Student: What are we starting from?

Tutor: A helical minibinder of 94 residues, set against a DUF6265 domain-containing protein from Sphingomonadales.

Target: MKAFLALAAAALLAAASPAAKVDDLAWMAGQWSREEGGRWTEESWTGPRGGAMLGHSRSGAGEKLREFEYLRIAADADGVPTYYAQPGGRAPVPFRLVRHDGTSATFENPAHDYPQRIVYVRDGDTLTATISAIDGSQATGWTFQRR

Starting binder: MKLSKEEAEKLYKKAMELFKDVLENLDDEDKEEFYAIFARLFEKFIKNGGSTPEEVDKFINDLRNETKDIAPGMRFAMALNEVRKAALEFVKKQ

This is the structural model for those sequences.
């Protein structure tokens, strides 16, 4: 009897989860790096402030910069946390937050050709970023260490 | 069962065009490594049939995985997707 009531209460609480905010993604903040065979990739995020997180990624080999992207997470016009990617500083491509918990976030743009999904997962001092099609196919990802 | 020699050469040339600008910042050693990986995987794709969407996706996924640290980032990922679409178009004509 008592266990039955507890399960029912837990189910109701899960169903009433509040709307996502940019502050819920604070766990992504930090300096993240990966090095493989003399090639390096870095990703950086500020903590949330004023409703936004700012970031960048860059990659290269030795002393040569190869690629960079400006990044930000901010609420869109509907109040939904949205990941904006600016590859090479080009026009932003938006990906809306569709799921998250305390250590993971999924951002999607079904209208974009590719990628359509971006997933971040944090496990302690590692951060993994994965891009894919909307169904998870054509996936590739990178695991970074916290600096 | 297989792309003709002419069709395979057209696809290879198309892929080289699509990669040109996104790989421009690689030094010569990294360009050589990228193109060696591409050539090996492309040859395997052609030898194994080069005739189905599943074979295209295996080729593209293998290429993506082997080059992700040579050419990371969204620009390259988008160019690779254009190569995937071109390959799919060729196999649909089989």
């Amino acid at each position: 009897m008592k266990a039955f009531l507890a399960l029912a209460a837990a189910a109701l609480l899960a169903a009433a989860s509040p709307a996502a905010k940019v502050d819920d993604l604070a766990w992504m903040a930090g300096q993240w790096s990966r090095e493989e065979g003399g090639r390096w990739t870095e990703e950086s995020w500020t903590g949330p402030r004023g409703g936004a997180m700012l970031g960048h990624s860059r990659s290269g080999a030795g002393e040569k910069l190869r690629e960079f992207e400006y990044l930000r997470i901010a609420a869109d016009a509907d109040g939904v946390p949205t990941y904006y990617a600016q590859p090479g500083g080009r026009a932003p491509v938006p990906f809306r937050l569709v799921r998250h918990d305390g250590t993971s976030a999924t951002f999607e743009n079904p209208a974009h050709d590719y990628p359509q999904r971006i997933v971040y997962v944090r496990d302690g001092d590692t951060l993994t970023a994965t891009i894919s099609a909307i169904d998870g196919s054509q996936a590739t990802g990178w695991t970074f260490q916290r600096r | 069962m297989k792309l003709s020699k002419e069709e395979a050469e057209k696809l290879y040339k198309k892929a080289m065009e699509l990669f040109k600008d996104v790989l421009e910042n690689l030094d010569d050693e990294d360009k050589e490594e990228f193109y060696a990986i591409f050539a090996r995987l492309f040859e395997k794709f052609i030898k194994n049939g080069g005739s189905t969407p599943e074979e295209v996706d295996k080729f593209i996924n293998d290429l993506r995985n082997e080059t992700k640290d040579i050419a990371p980032g969204m620009r390259f990922a988008m160019a690779l997707n254009e190569v995937r679409k071109a390959a799919l178009e060729f196999v649909k004509k089989q």

All structures and outcomes here are computed, so real binding may differ.

Student: How does it sit?

Tutor: Mainly with helices 3 and 4 against the target's strands and neighbouring loops. The binder's Met74 nestles among the target's Ala85, Pro87, Phe95 and Pro115. Binder Asp30, Glu33 and Asp69 pair with target arginines.

Student: Is valine in place of the binder's Gly73 bad news for binding?

Tutor: Yes, very bad news, by prediction. This loop glycine only grazes the target's Glu69 and Trp142. Valine presses on target Glu67, while binder Ile70 leaves target Arg39. A branched side chain probably distorts the loop.

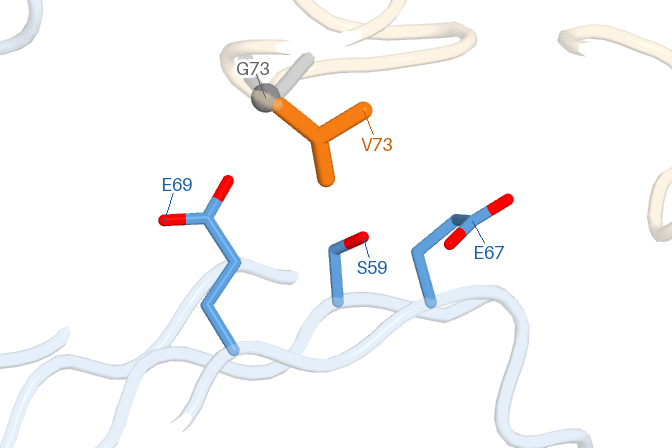
Valine in place of Gly73 near target Ser59, Glu67 and Glu69, with the old residue gray, the new orange and the target blue. Each close-up shows one of several predicted models, with close polar atoms joined by dashes; some don't hold up in repeat predictions, and the text doesn't count them.

Student: Is the design with threonine in place of Asp57, tryptophan in place of Asp69 and arginine in place of Met74 an improvement?

Tutor: No, a large predicted step backward. Arginine pairs with target Glu69 but abandons methionine's hydrophobic pocket, and tryptophan forfeits the salt bridge to target Arg34. Either could hurt; position 57 stays marginal.

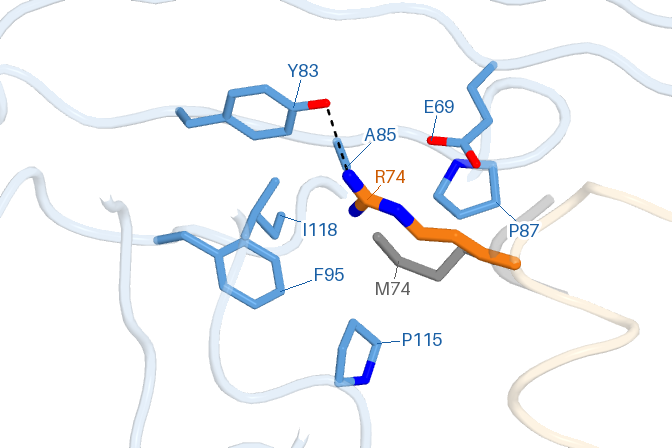
Arginine in place of Met74, with target Glu69, Tyr83, Ala85, Pro87, Phe95 and Pro115.

Student: With tyrosine in place of Phe76, how does the binder compare with the incumbent, our best so far?

Tutor: It is expected to bind comparably. Neither ring, in helix 4, keeps steady contact with the target, so the added hydroxyl apparently gains nothing.

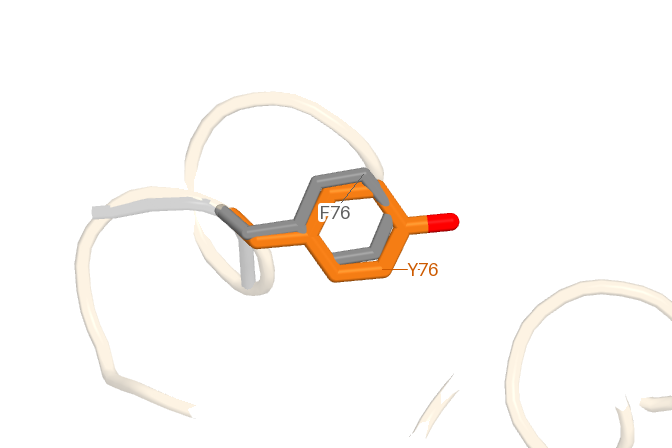
Tyrosine in place of Phe76, with no target residue close enough to draw.

Student: Are aspartate in place of Leu26, asparagine in place of Arg64 and phenylalanine in place of Asn81 bad news?

Tutor: Yes, the predicted loss is large. Aspartate gains a salt bridge to target Arg66, but asparagine loses the target's Gln138, and phenylalanine cannot hydrogen-bond to its Asp113. Binder Lys68 also releases target Trp142. The blame cannot be divided among these swaps.

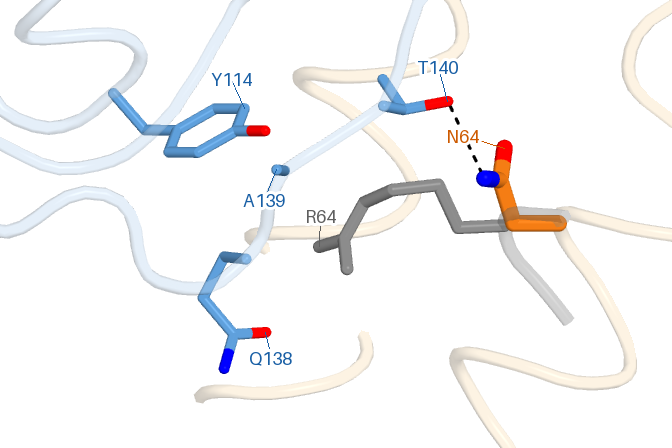
Asparagine in place of Arg64, with target Tyr114, Gln138, Ala139 and Thr140.

Student: Is leucine in place of Arg64 an improvement?

Tutor: No, it is modelled as on par. Leucine gives up arginine's hydrogen bond to target Gln138 yet still rests against that residue and Thr140. This suggests packing matters more than charge at this spot on helix 3.

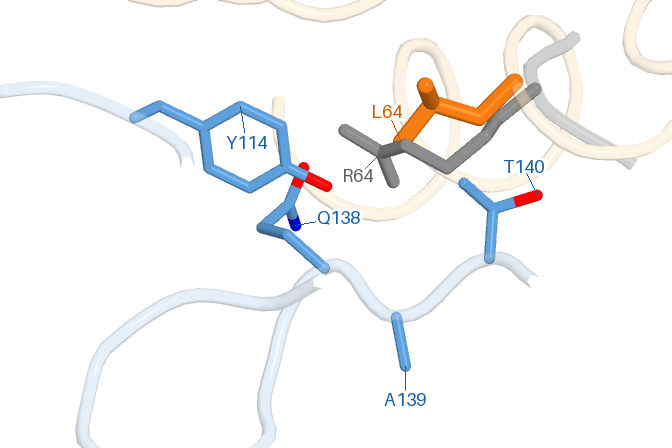
Leucine in place of Arg64, with target Tyr114, Gln138, Ala139 and Thr140.

Student: How does leucine in place of Ala77 compare?

Tutor: It is predicted to bind worse than the incumbent. Alanine, in helix 4, fits against target Tyr114; leucine reaches Ile131 instead. The extra bulk may disturb that close fit.

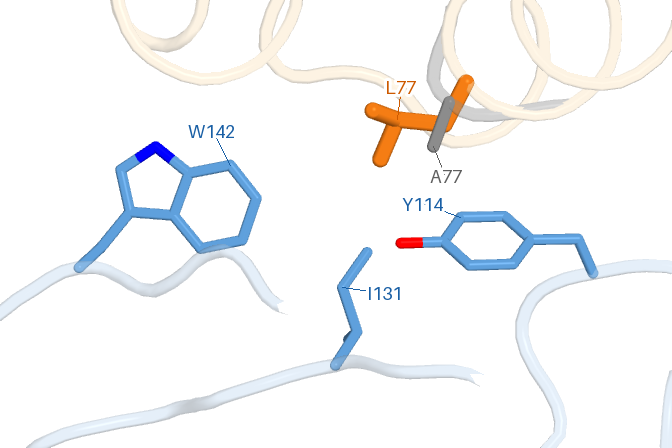
Leucine in place of Ala77, with target Tyr114, Ile131 and Trp142.

Student: Is arginine in place of Lys85 bad news?

Tutor: Neither good nor bad, in the prediction. Both reach from helix 4 to form a salt bridge with target Asp113, so either positive side chain seems to serve.

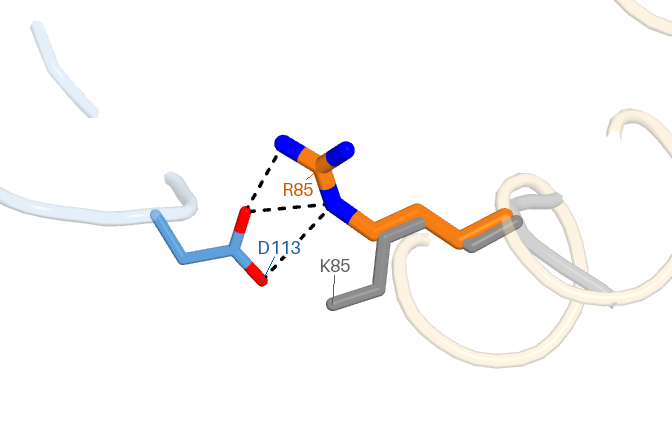
Arginine in place of Lys85, with target Asp113.

Student: Does glutamate in place of Asp57 improve on the incumbent?

Tutor: No, it is computed to be level. Both acids merely brush target Gln138 from helix 3. Binder Arg64 loses its hydrogen bond there, apparently at little cost.

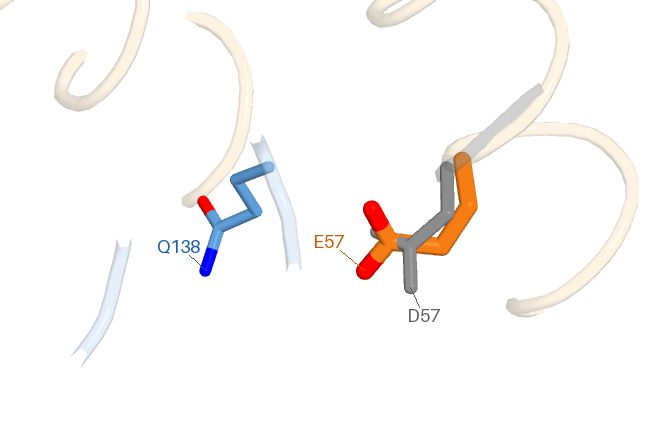
Glutamate in place of Asp57, with target Gln138.

Student: Where does lysine in place of Arg64 leave the binder?

Tutor: Far behind in predicted binding. Lysine keeps the charge, still touches target Thr140 and hydrogen-bonds to the backbone of Ala139, but loses Gln138. Leucine keeps that packing, which may explain the difference.

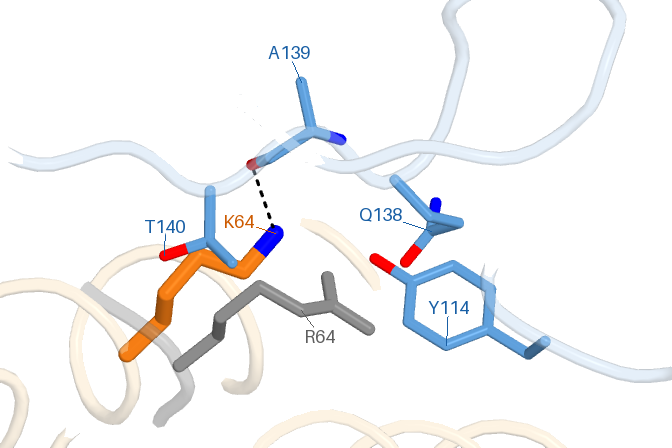
Lysine in place of Arg64, with target Tyr114, Gln138, Ala139 and Thr140.

Student: Are alanine in place of Arg64, serine in place of Asn65 and glutamate in place of Asp69 bad news?

Tutor: Yes, binding is expected to suffer greatly. Alanine hardly reaches target Thr140, serine has no steady partner, and glutamate keeps the salt bridge to target Arg34. Lost packing at 64 is a plausible cause, though not isolated here.

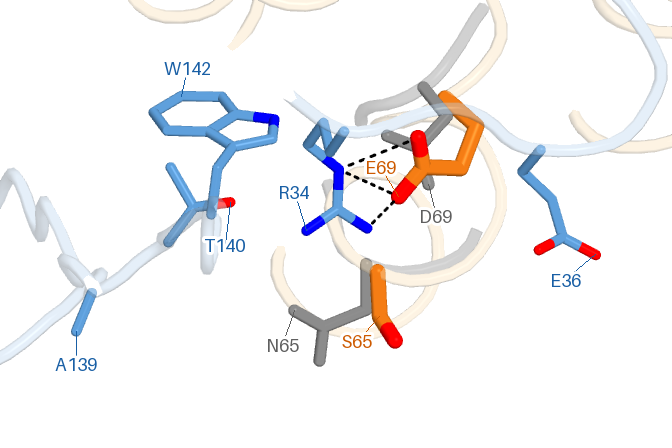
Glutamate in place of Asp69 and serine in place of Asn65, with target Arg34, Glu36, Ala139, Thr140 and Trp142.

Student: Do asparagine in place of Asp27, histidine in place of Glu33 and lysine in place of Ala77 make an improvement?

Tutor: No, a big predicted setback. Histidine loses the salt bridge to target Arg39, and lysine trades the target's Tyr114 for Ile131 and Trp142, an awkwardly hydrophobic setting for a charge. Both are suspects, while position 27 remains peripheral.

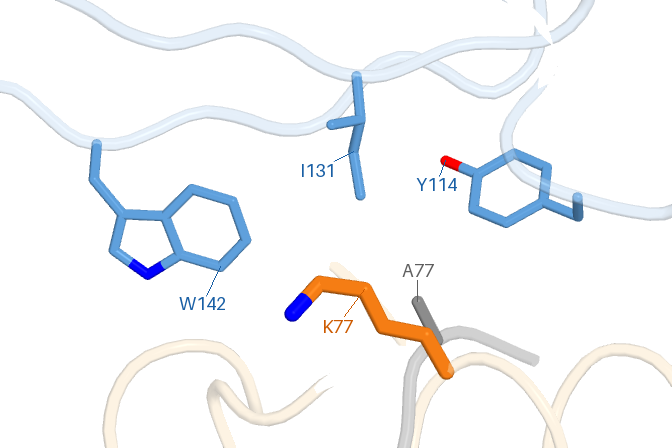
Lysine in place of Ala77, with target Tyr114, Ile131 and Trp142.

Student: With lysine in place of Glu24, glycine in place of Ala77 and aspartate in place of Asn81, how does it compare?

Tutor: Predicted binding is similar. Position 24 stays off the interface, and glycine just skims target Tyr114. Aspartate still lies against that ring but loses the hydrogen bond to target Asp113. Binder Arg64 gains contact with the ring, perhaps compensating.

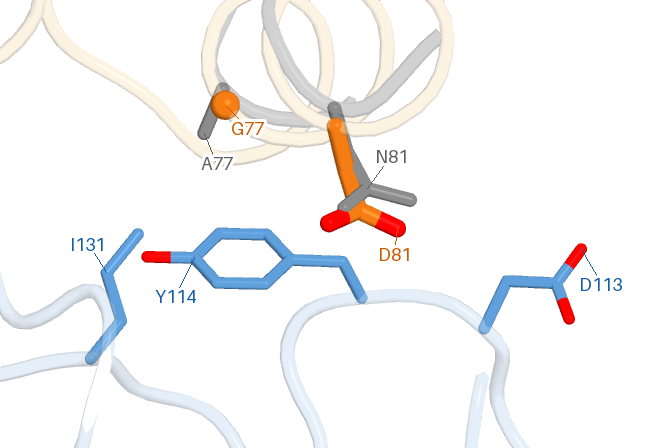
Aspartate in place of Asn81 and glycine in place of Ala77, with target Asp113, Tyr114 and Ile131.

Student: Is serine in place of Asn61 bad news?

Tutor: No, the prediction is good news, and this becomes the incumbent. Asparagine only grazes target Gln138, whereas serine hydrogen-bonds to it, as does the backbone of binder Asp57, although binder Arg84 loses its bond there. Binder Arg64 also settles against target Tyr114. The shorter side chain may seat helix 3 better.

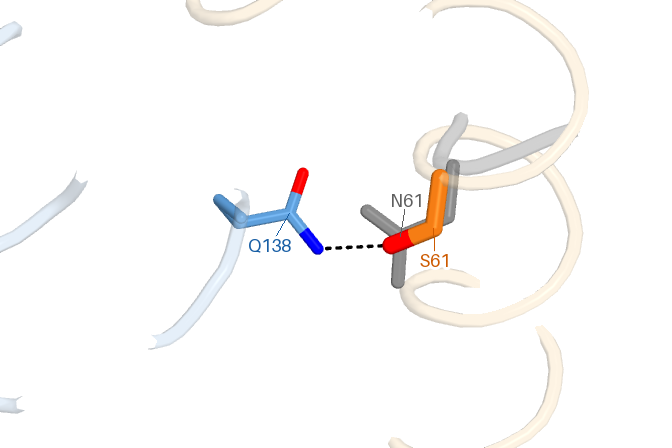
Serine in place of Asn61, with target Gln138.

Student: Do histidine in place of Phe34, glutamine in place of Asn65 and valine in place of Leu80 improve on that?

Tutor: Yes, a predicted improvement, and all three carry forward. These positions, in helices 2, 3 and 4, have no steady target contact before or after, and binder Ile70 loses a backbone hydrogen bond to target Arg66. The contacts don't explain the gain, and no single swap can take credit.

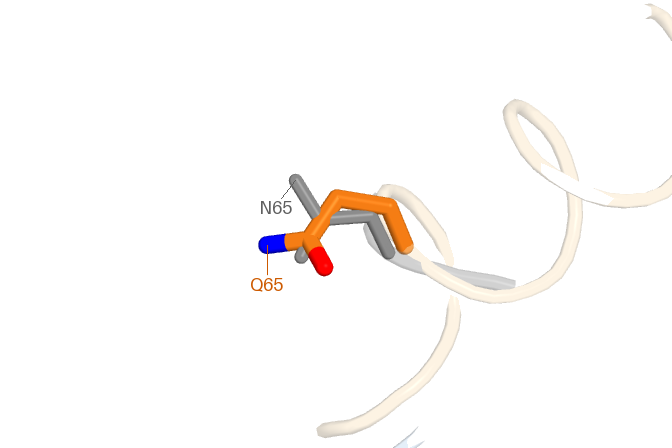
Glutamine in place of Asn65, with no target residue close enough to draw.

Student: How does leucine in place of Met78 compare with this incumbent?

Tutor: It is expected to bind worse. Methionine, in helix 4, leans on target His112; leucine loses that and scarcely meets Tyr114. Methionine's longer, flexible chain probably supplies the reach.

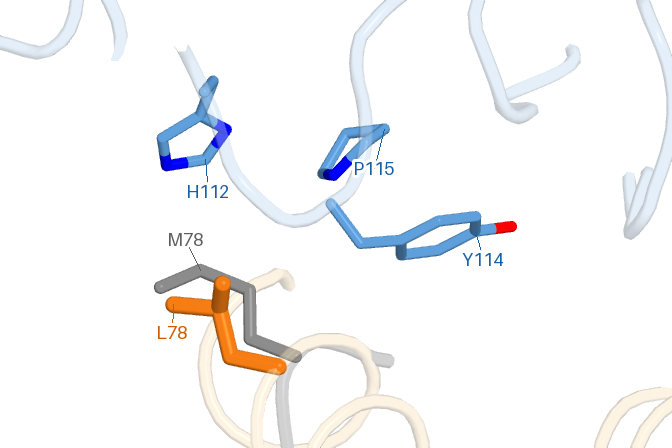
Leucine in place of Met78, with target His112, Tyr114 and Pro115.

Student: Which design is best overall?

Tutor: The one carrying His34, Ser61, Gln65 and Val80. It is predicted to bind better than the start, with a confidently modelled interface.

Final binder: MKLSKEEAEKLYKKAMELFKDVLENLDDEDKEEHYAIFARLFEKFIKNGGSTPEEVDKFISDLRQETKDIAPGMRFAMAVNEVRKAALEFVKKQ

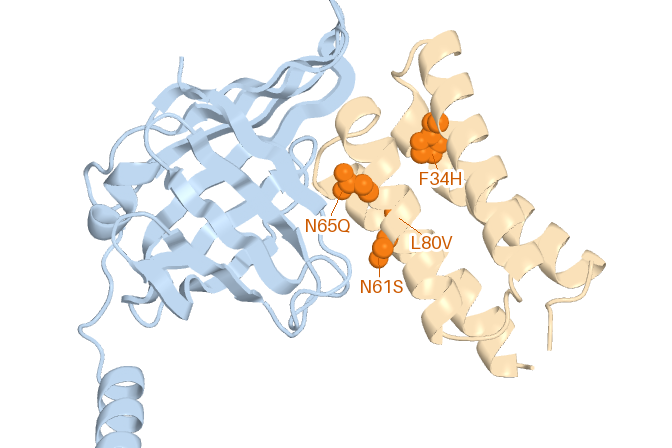
The final complex, with the target pale blue, the binder pale orange and the changed side chains as orange spheres.

Student: So what does this target want?

Tutor: The predictions favor glycine at binder position 73, a small residue at 77 beside target Tyr114, and methionine at 78 against target His112. Around target Gln138, they favor serine at 61 and arginine or leucine at 64. Lysine or arginine at 85 suits target Asp113.

The best design also keeps Met74 in its hydrophobic pocket, Lys68 against target Trp142, and acids at 30, 33 and 69 facing target arginines, though no lone swap tests these. The predictions argue against bulk at 73 or 77, lysine at 64 and leucine at 78.